# Recognition of a Mycolicibacterium DNA ligase by a nanobody

The target was DNA ligase (ATP) from Mycolicibacterium.

Target sequence: MRATTEAVIVGAFAGHRGEVGTLVLAAHDEAGQLVLLGQVGTGFSGAERRRLATLLAGTEVSAPPVAVGASMSGVQWFKPRYVGEVAYREYHAGKGLRHASWKGLRSEPASGVCLPRDAGAAPG

Starting nanobody, numbered sequentially rather than by an antibody scheme: QVQLQESGGGLVQPGGSLRLSCAASGSISGFRSVGWYRQDPGKGRELVALIKMFGTTEYAGSVKGRFTISRDNAKNTVYLEMSSLKPEDTAVYYCNANLNRGGGGTEDFWGQGTQVTVSS

Computed backbone of the complex, before any changes:
């Protein structure tokens, strides 16, 4: 059994054919700020990728809604509106989700989506 | 680095049609937007039409309903179908591709331009 978390869709990379490829995900930290959670590139059917393209169309923004590093070239950013669920092995602050797999869209409001437990945090 | 090469410009009578093409030297599927700008002598470049990474289009008000932008990602080519051309559409048309950079900035790539002249 792998852990799951809700995540806000904030961006996407295109695949080689121009389809929705890897999603960029965010969640709120303890201060209530939307921060980068990770990326997910697997677990999508072709139909889900088409649905995501339709859903995200019209929500494009030019500035990232979260702080990002230089390695995010080539991403299209979106308003932080839509929520999905991902399975993952671990979350590490500053590195993101490990082994993430998409589980589908969810109806939860984006404002209630919070970071999962940081696997690198010291006990206690 | 992508290089852009426009073609299809020329002289046309009012009411006529042209199709502009922009061939890219590499993949355009990962760009934030690709599209067309135009420039009259003595003026700055103005947006004509663009298409965003996942298909949303924008048009200048002056061309809406007369121009149609499209792209073929397999051929790395962007098209502008122009119909009902008017003398005020006379300009140099430039292909543009815009890339989101990591850290929030953007980078523009421009073609050399192709002249469209609509004779009155």
């Amino acid at each position: 059994m792998r852990a799951t978390t809700e995540a806000v869709i904030v961006g996407a990379f295109a695949g080689h054919r121009g389809e929705v490829g890897t999603l960029v995900l965010a969640a709120h930290d303890e201060a209530g700020q939307l921060v980068l959670l990770g990326q997910v590139g697997t677990g999508f059917s072709g139909a889900e990728r088409r649905r995501l393209a339709t859903l995200l169309a019209g929500t494009e923004v030019s500035a990232p809604p979260v702080a990002v590093g230089a390695s995010m070239s080539g991403v299209q950013w979106f308003k932080p509106r839509y929520v999905g669920e991902v399975a993952y092995r671990e979350y590490h602050a500053g590195k993101g989700l490990r082994h993430a797999s998409w589980k589908g869209l969810r109806s939860e409001p984006a404002s209630g989506v919070c970071l999962p437990r940081d696997a690198g945090a010291a006990p206690g | 680095q992508v290089q852009l090469q426009e073609s299809g410009g020329g002289l046309v009578q009012p009411g006529g049609s042209l199709r502009l093409s922009c061939a890219a030297s590499g993949s355009i599927s990962g760009f934030r937007s690709v599209g067309w700008y135009r420039q009259d002598p003595g003026k700055g470049r103005e947006l004509v039409a663009l298409i965003k990474m996942f298909g949303t289009t924008e048009y200048a008000g002056s061309v809406k309903g007369r121009f149609t932008i499209s792209r073929d990602n397999a051929k790395n080519t962007v098209y502008l179908e122009m119909s009902s051309l008017k003398p005020e559409d006379t300009a140099v048309y430039y292909c543009n591709a815009n890339l989101n950079r990591g850290g929030g900035g953007t980078e523009d790539f421009w073609g050399q331009g192709t002249q469209v002249t609509v004779s009155s």

All structures and effects on binding described here came from computation, and none was measured experimentally.

## CDR3 and its neighbors in CDR1 and CDR2

The first variant carried N100→S in CDR3. Binder N100 shared a backbone hydrogen bond with target G74 and also bonded to the backbone of target V75. Predicted binding moved upward, and the variant became the baseline, the design on which further substitutions were made and judged.

Serine kept both bonds, packed against target V75 and added a hydrogen bond to target W77. Elsewhere, binder F54 gained contact with target F13. The shorter side chain probably fitted more closely against this target loop while still offering a polar group.

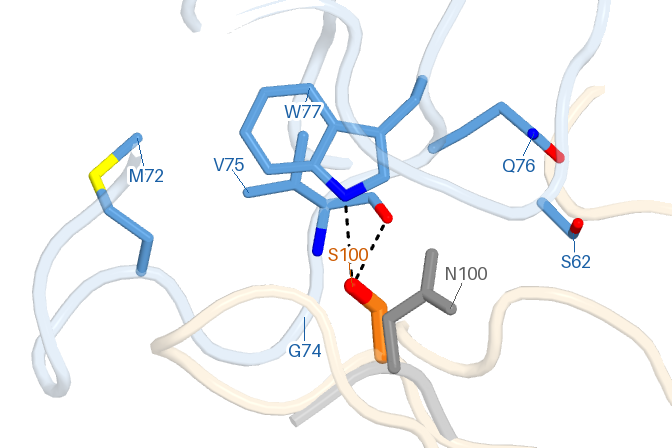
N100→S near target G74, V75 and W77, with the old side chain in gray, the new one in orange and target residues in blue. In every panel, a dashed line is a polar contact in that particular model; the text goes by what most predictions agree on, which may be fewer bonds.

The next variant combined V34→T, M53→F and R101→V. Binder V34 had no stable contact with the target, M53 lay against target A14, V75 and Q76, and R101 grazed target M72 and S73. Engineered into the baseline, these substitutions greatly loosened predicted binding and were discarded. The complex could not be modelled reliably, so there were no new contacts to interpret, and the loss could not be assigned to any one change.

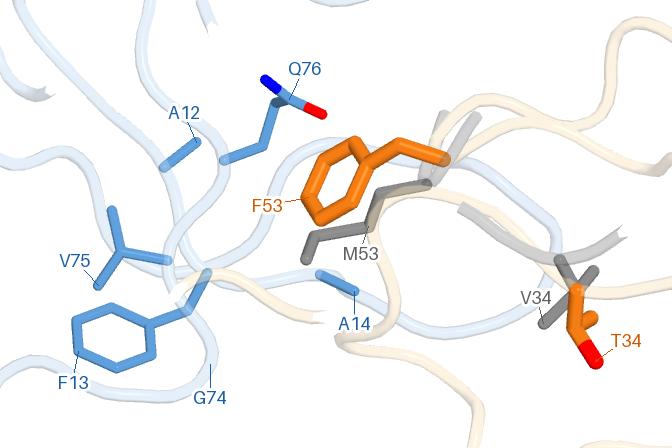
M53→F and V34→T, with target A12 to A14 and G74 to Q76.

L99→Y altered a CDR3 leucine that only brushed target G74. The substitution seemed to enhance affinity in the prediction, and it joined S100 in the baseline. Tyrosine packed against both S73 and G74 of the target. Such small residues leave the backbone accessible, and a broad, flat ring plausibly covered that surface better than a shorter, branched side chain.

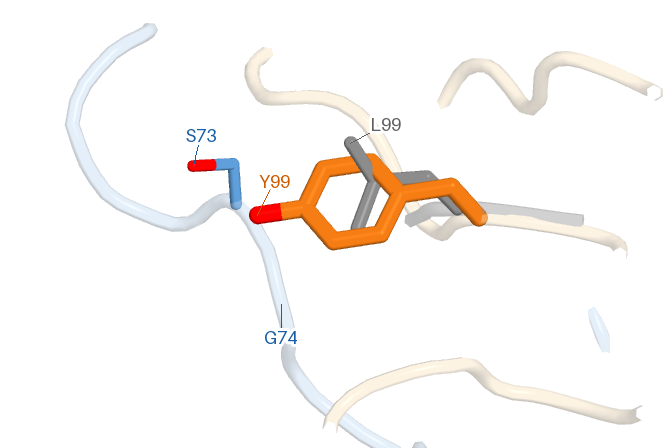
L99→Y beside target S73 and G74.

R101→L replaced a binder arginine that made glancing contact with target M72 and S73. Once it was introduced, the computed interaction weakened, and arginine was retained. Leucine touched the same residues just as lightly, so the contacts did not explain the difference.

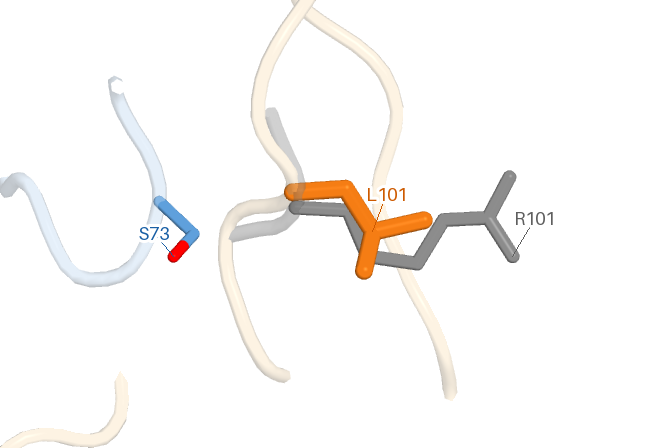
R101→L beside target S73.

## CDR2 and the target strand at A12 to A14

F54→L changed a CDR2 residue that sat among target A12, F13 and A14 on a strand and E19, V20, Q76 and F78 in loops. For the binder carrying leucine, predicted association was strongly disfavored relative to the baseline, which kept F54. No dependable bound structure emerged. Since leucine is also hydrophobic, the site probably called for the size or flat shape of the phenyl ring as well as its nonpolar character.

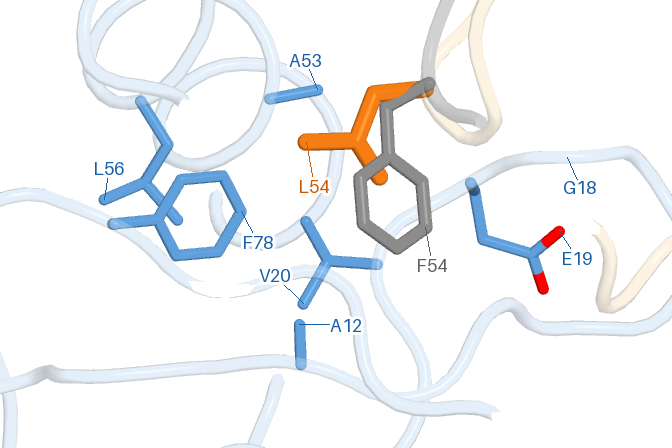
F54→L with target A12, E19, V20 and F78.

M53→E altered the adjacent binder residue, which rested on target A14 and Q76. The direction of predicted binding was sharply downward, and methionine stayed. The variant could not be placed on the target with confidence. A likely reason was the cost of stripping water from a charged carboxylate where a flexible, nonpolar side chain had packed.

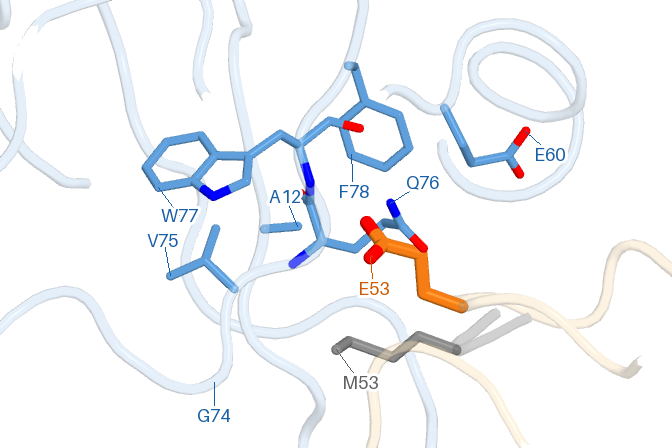
M53→E superimposed on the earlier design's pose, with target A12, E60, Q76 and F78.

## Around the target loop from E60 to F78

G102→N added a side chain to a CDR3 glycine that skimmed target G69, A70, M72 and S73. Built into the baseline, it loosened modelled binding severely and was not kept. Asparagine nevertheless packed against target S71 and formed hydrogen bonds to that residue and to the backbone of target M72. These gains did not account for the result. Glycine may have allowed a backbone shape or flexibility that was worth more than the added bonds.

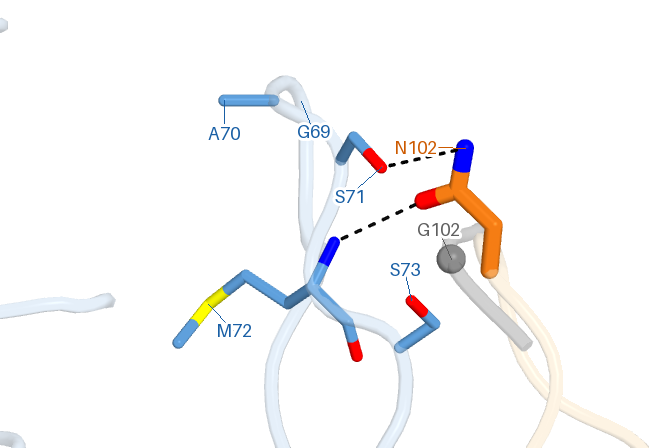
G102→N alongside target G69 to S73.

In CDR1, R32→F replaced an arginine that leaned on target S62. The substitution appeared to diminish predicted affinity greatly, so R32 remained. Phenylalanine kept the contact with target S62 and also reached target Q76 and W77, which again left the loss unexplained. The charge or long reach of arginine may have mattered more than extra packing.

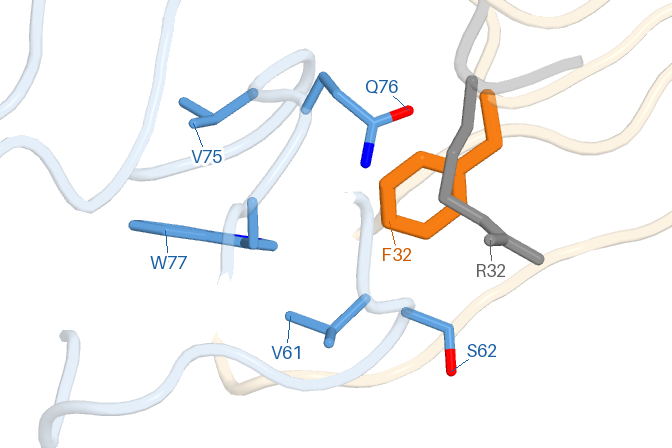
R32→F with target S62, Q76 and W77.

Another variant brought together M53→F, Y99→R and R101→I. In the baseline, binder M53 packed against target A14 and Q76, Y99 covered target S73 and G74, and R101 lightly touched target M72 and S73. With these substitutions in place, the computed interaction weakened markedly, and none was carried forward.

Binder F53 kept the methionine's partners and added target A12, R99 held no steady contact, and I101 remained marginal. Binder F54 lost target A12 and F13 and met target A53 and L56 instead, while binder K52 lost its packing against target E60. The new ring may have displaced F54 from the strand, although that effect could not be separated from those of the CDR3 changes.

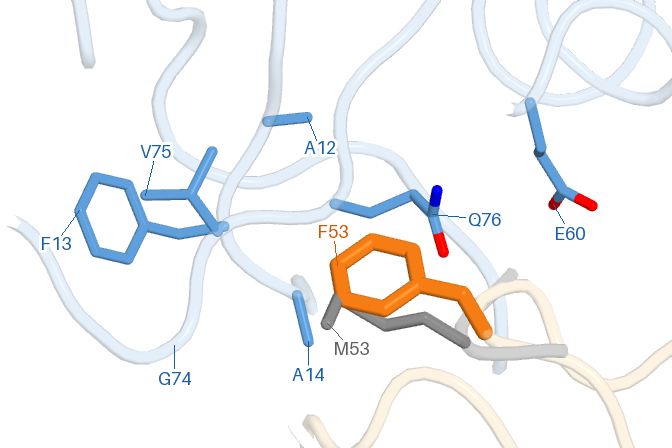
M53→F with target A12, F13, A14, E60 and Q76.

R32→K, F54→L and Y99→V were then made together. Binder R32 had rested on target S62, F54 had occupied its site between the target strand and loops, and Y99 had lain over target S73 and G74. For this binder, modelled association was far less favorable than for the baseline, which stood unchanged. No trustworthy pose was obtained. F54→L had caused a large loss alone and may have sufficed here, so the variant revealed little about lysine at 32 or valine at 99.

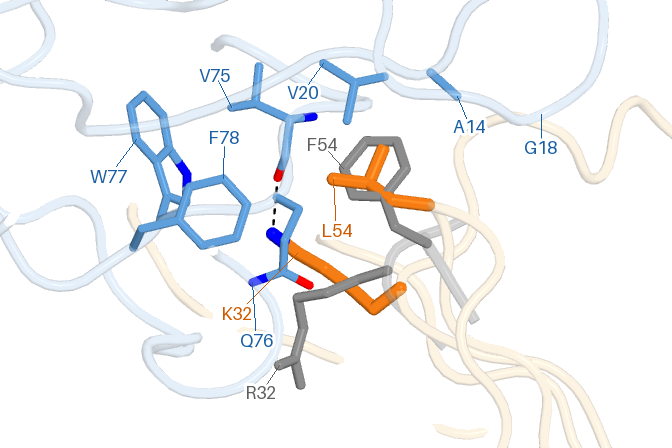
F54→L and R32→K, with target A14, V20 and V75 to F78.

S100→N restored the starting residue at a binder position where serine hydrogen-bonded to the backbone of target G74 and V75 and packed against V75. Predicted binding shifted downward, and serine was kept. Asparagine preserved those hydrogen bonds but lost the packing. This agreed with the first variant and suggested that close fit distinguished the two polar residues.

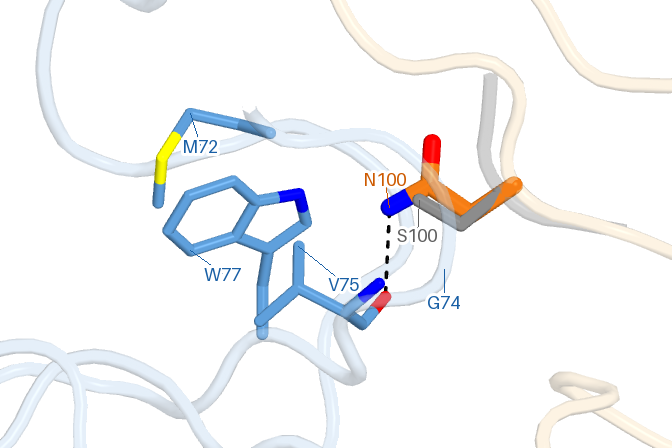
S100→N with target M72, G74, V75 and W77.

## CDR1 and CDR2 near target H16, V20 and E60

The following variant carried F54→L, T56→K and Y99→H. Binder F54 sat in its largely nonpolar site, T56 formed a hydrogen bond to target E60, and Y99 packed against target S73 and G74. Engineered into the baseline, the set loosened predicted binding drastically and was dropped. Without a reliable model of the complex, there was no telling whether the lysine could pair with target E60 or the histidine could stand in for tyrosine. F54→L was again a plausible cause, though the other substitutions were not tested alone.

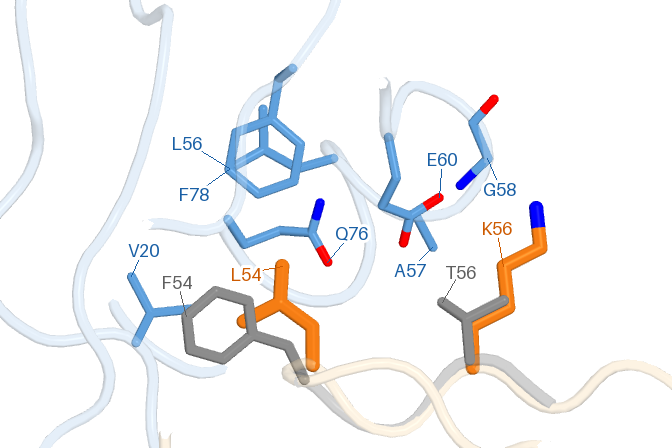
F54→L and T56→K overlaid on the earlier design's pose, with target V20, E60, Q76 and F78.

S29→L, T56→G and E58→K came next as a group. Binder S29 made only faint contact with target A14, G15, H16 and G18, T56 bonded to target E60, and E58 had no consistent partner on the target. The combination seemed to enhance computed affinity, and all three substitutions entered the baseline.

Binder L29 packed against target H16, whereas neither G56 nor K58 made a steady contact. Leucine may have supplied useful nonpolar surface against the histidine, and exchanging glutamate for lysine may have suited the negative charge of target E60 at a distance. No single substitution could be credited, but the hydrogen bond from T56 was evidently dispensable in this combination.

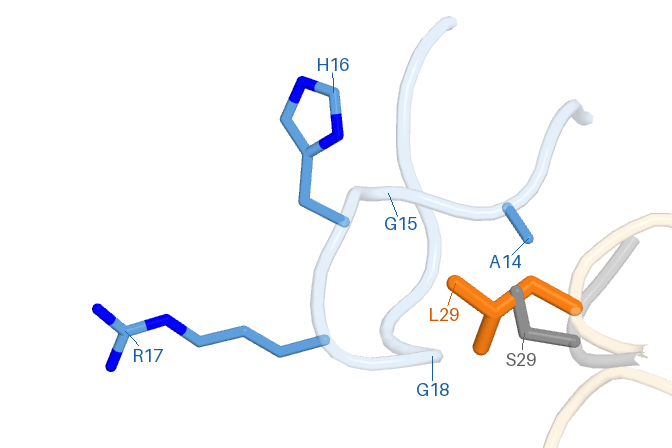
S29→L beside target A14 to G18, including H16.

F54→S put a small polar residue in place of the binder ring that contacted target A12 to A14, E19, V20, Q76 and F78. Once serine was introduced, the predicted interaction weakened greatly, and F54 was retained. The modelling gave no credible bound arrangement. As with leucine, the likely explanation was that a smaller, nonaromatic side chain could not fill the site.

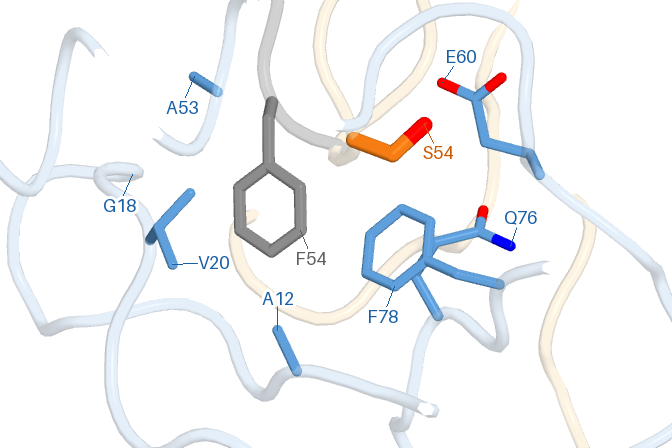
F54→S placed on the earlier design's pose, with target A12, V20, Q76 and F78.

## Contacts with target S73, G74 and S62

Y99→L returned the original leucine to the binder position where tyrosine covered target S73 and G74. For the binder carrying it, predicted association was disfavored relative to the baseline, so tyrosine stayed. Leucine once more only brushed target G74. The advantage of tyrosine, probably its broader coverage of the loop, had thus persisted through the changes in CDR1 and CDR2.

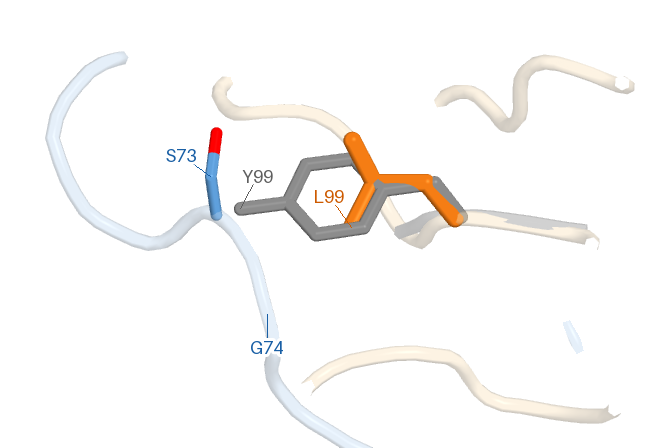
Y99→L beside target S73 and G74.

A further variant combined R32→Y, G104→R and T106→G. Binder R32 packed against target S62, G104 grazed target S62, A63, P64 and V68, and T106 just reached target S62. Computed binding went steeply downward, and the baseline was kept. The bound structure was too uncertain to interpret. An aromatic residue at 32 and the replacement of a CDR3 glycine each resembled an earlier unfavorable change, but none of these substitutions was tested separately.

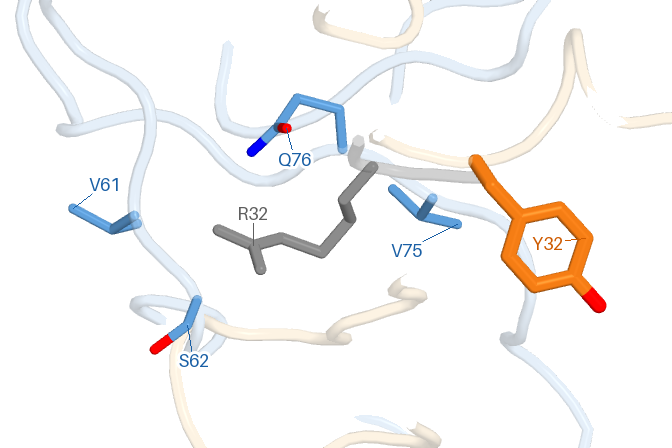
R32→Y superimposed on the earlier design's pose, with target V61, S62, V75 and Q76.

## The interface as a whole

The best design overall carried S29→L, T56→G, E58→K, L99→Y and N100→S. It was predicted to bind far better than the starting nanobody, and its interface was modelled with confidence.

Final sequence: QVQLQESGGGLVQPGGSLRLSCAASGSILGFRSVGWYRQDPGKGRELVALIKMFGGTKYAGSVKGRFTISRDNAKNTVYLEMSSLKPEDTAVYYCNANYSRGGGGTEDFWGQGTQVTVSS

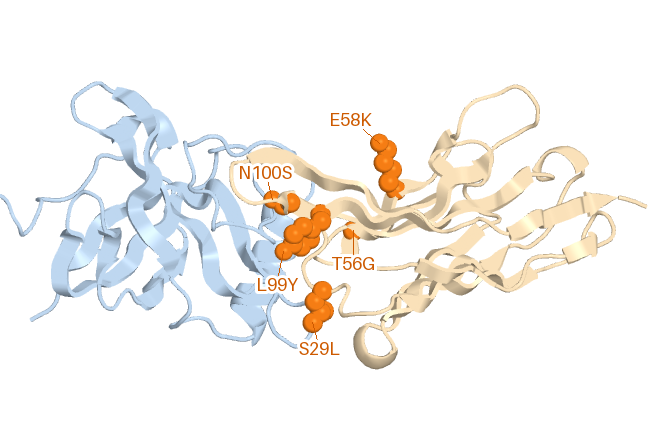
The final complex, with the target in pale blue, the binder in pale orange and side chains that differ from the start as orange spheres.

The predictions favored a binder anchored by nonpolar residues in CDR2, with phenylalanine at 54 between the target's A12 to A14 strand and the neighboring loops, and methionine at 53 against target A14 and Q76. Beside them, binder K52 formed a salt bridge with target E60 in the final model, although that position was never varied. In CDR3, they favored tyrosine at 99 over target S73 and G74, and a small, polar serine at 100 bonding to target G74, V75 and W77, while binder G103 supplied a backbone hydrogen bond to target G69. Arginine was preferred at binder position 32, against target S62, and at 101, for reasons the contacts did not reveal. Leucine at 29, against target H16, was favored as part of a set with glycine at 56 and lysine at 58.

Among single substitutions in the binder, the predictions argued most strongly against leucine or serine at 54, glutamate at 53, phenylalanine at 32 and asparagine in place of glycine at 102. The last two added contacts and still fared far worse. Where a predicted gain could be traced to one substitution, it came with better packing against the target's S73 to W77 loop.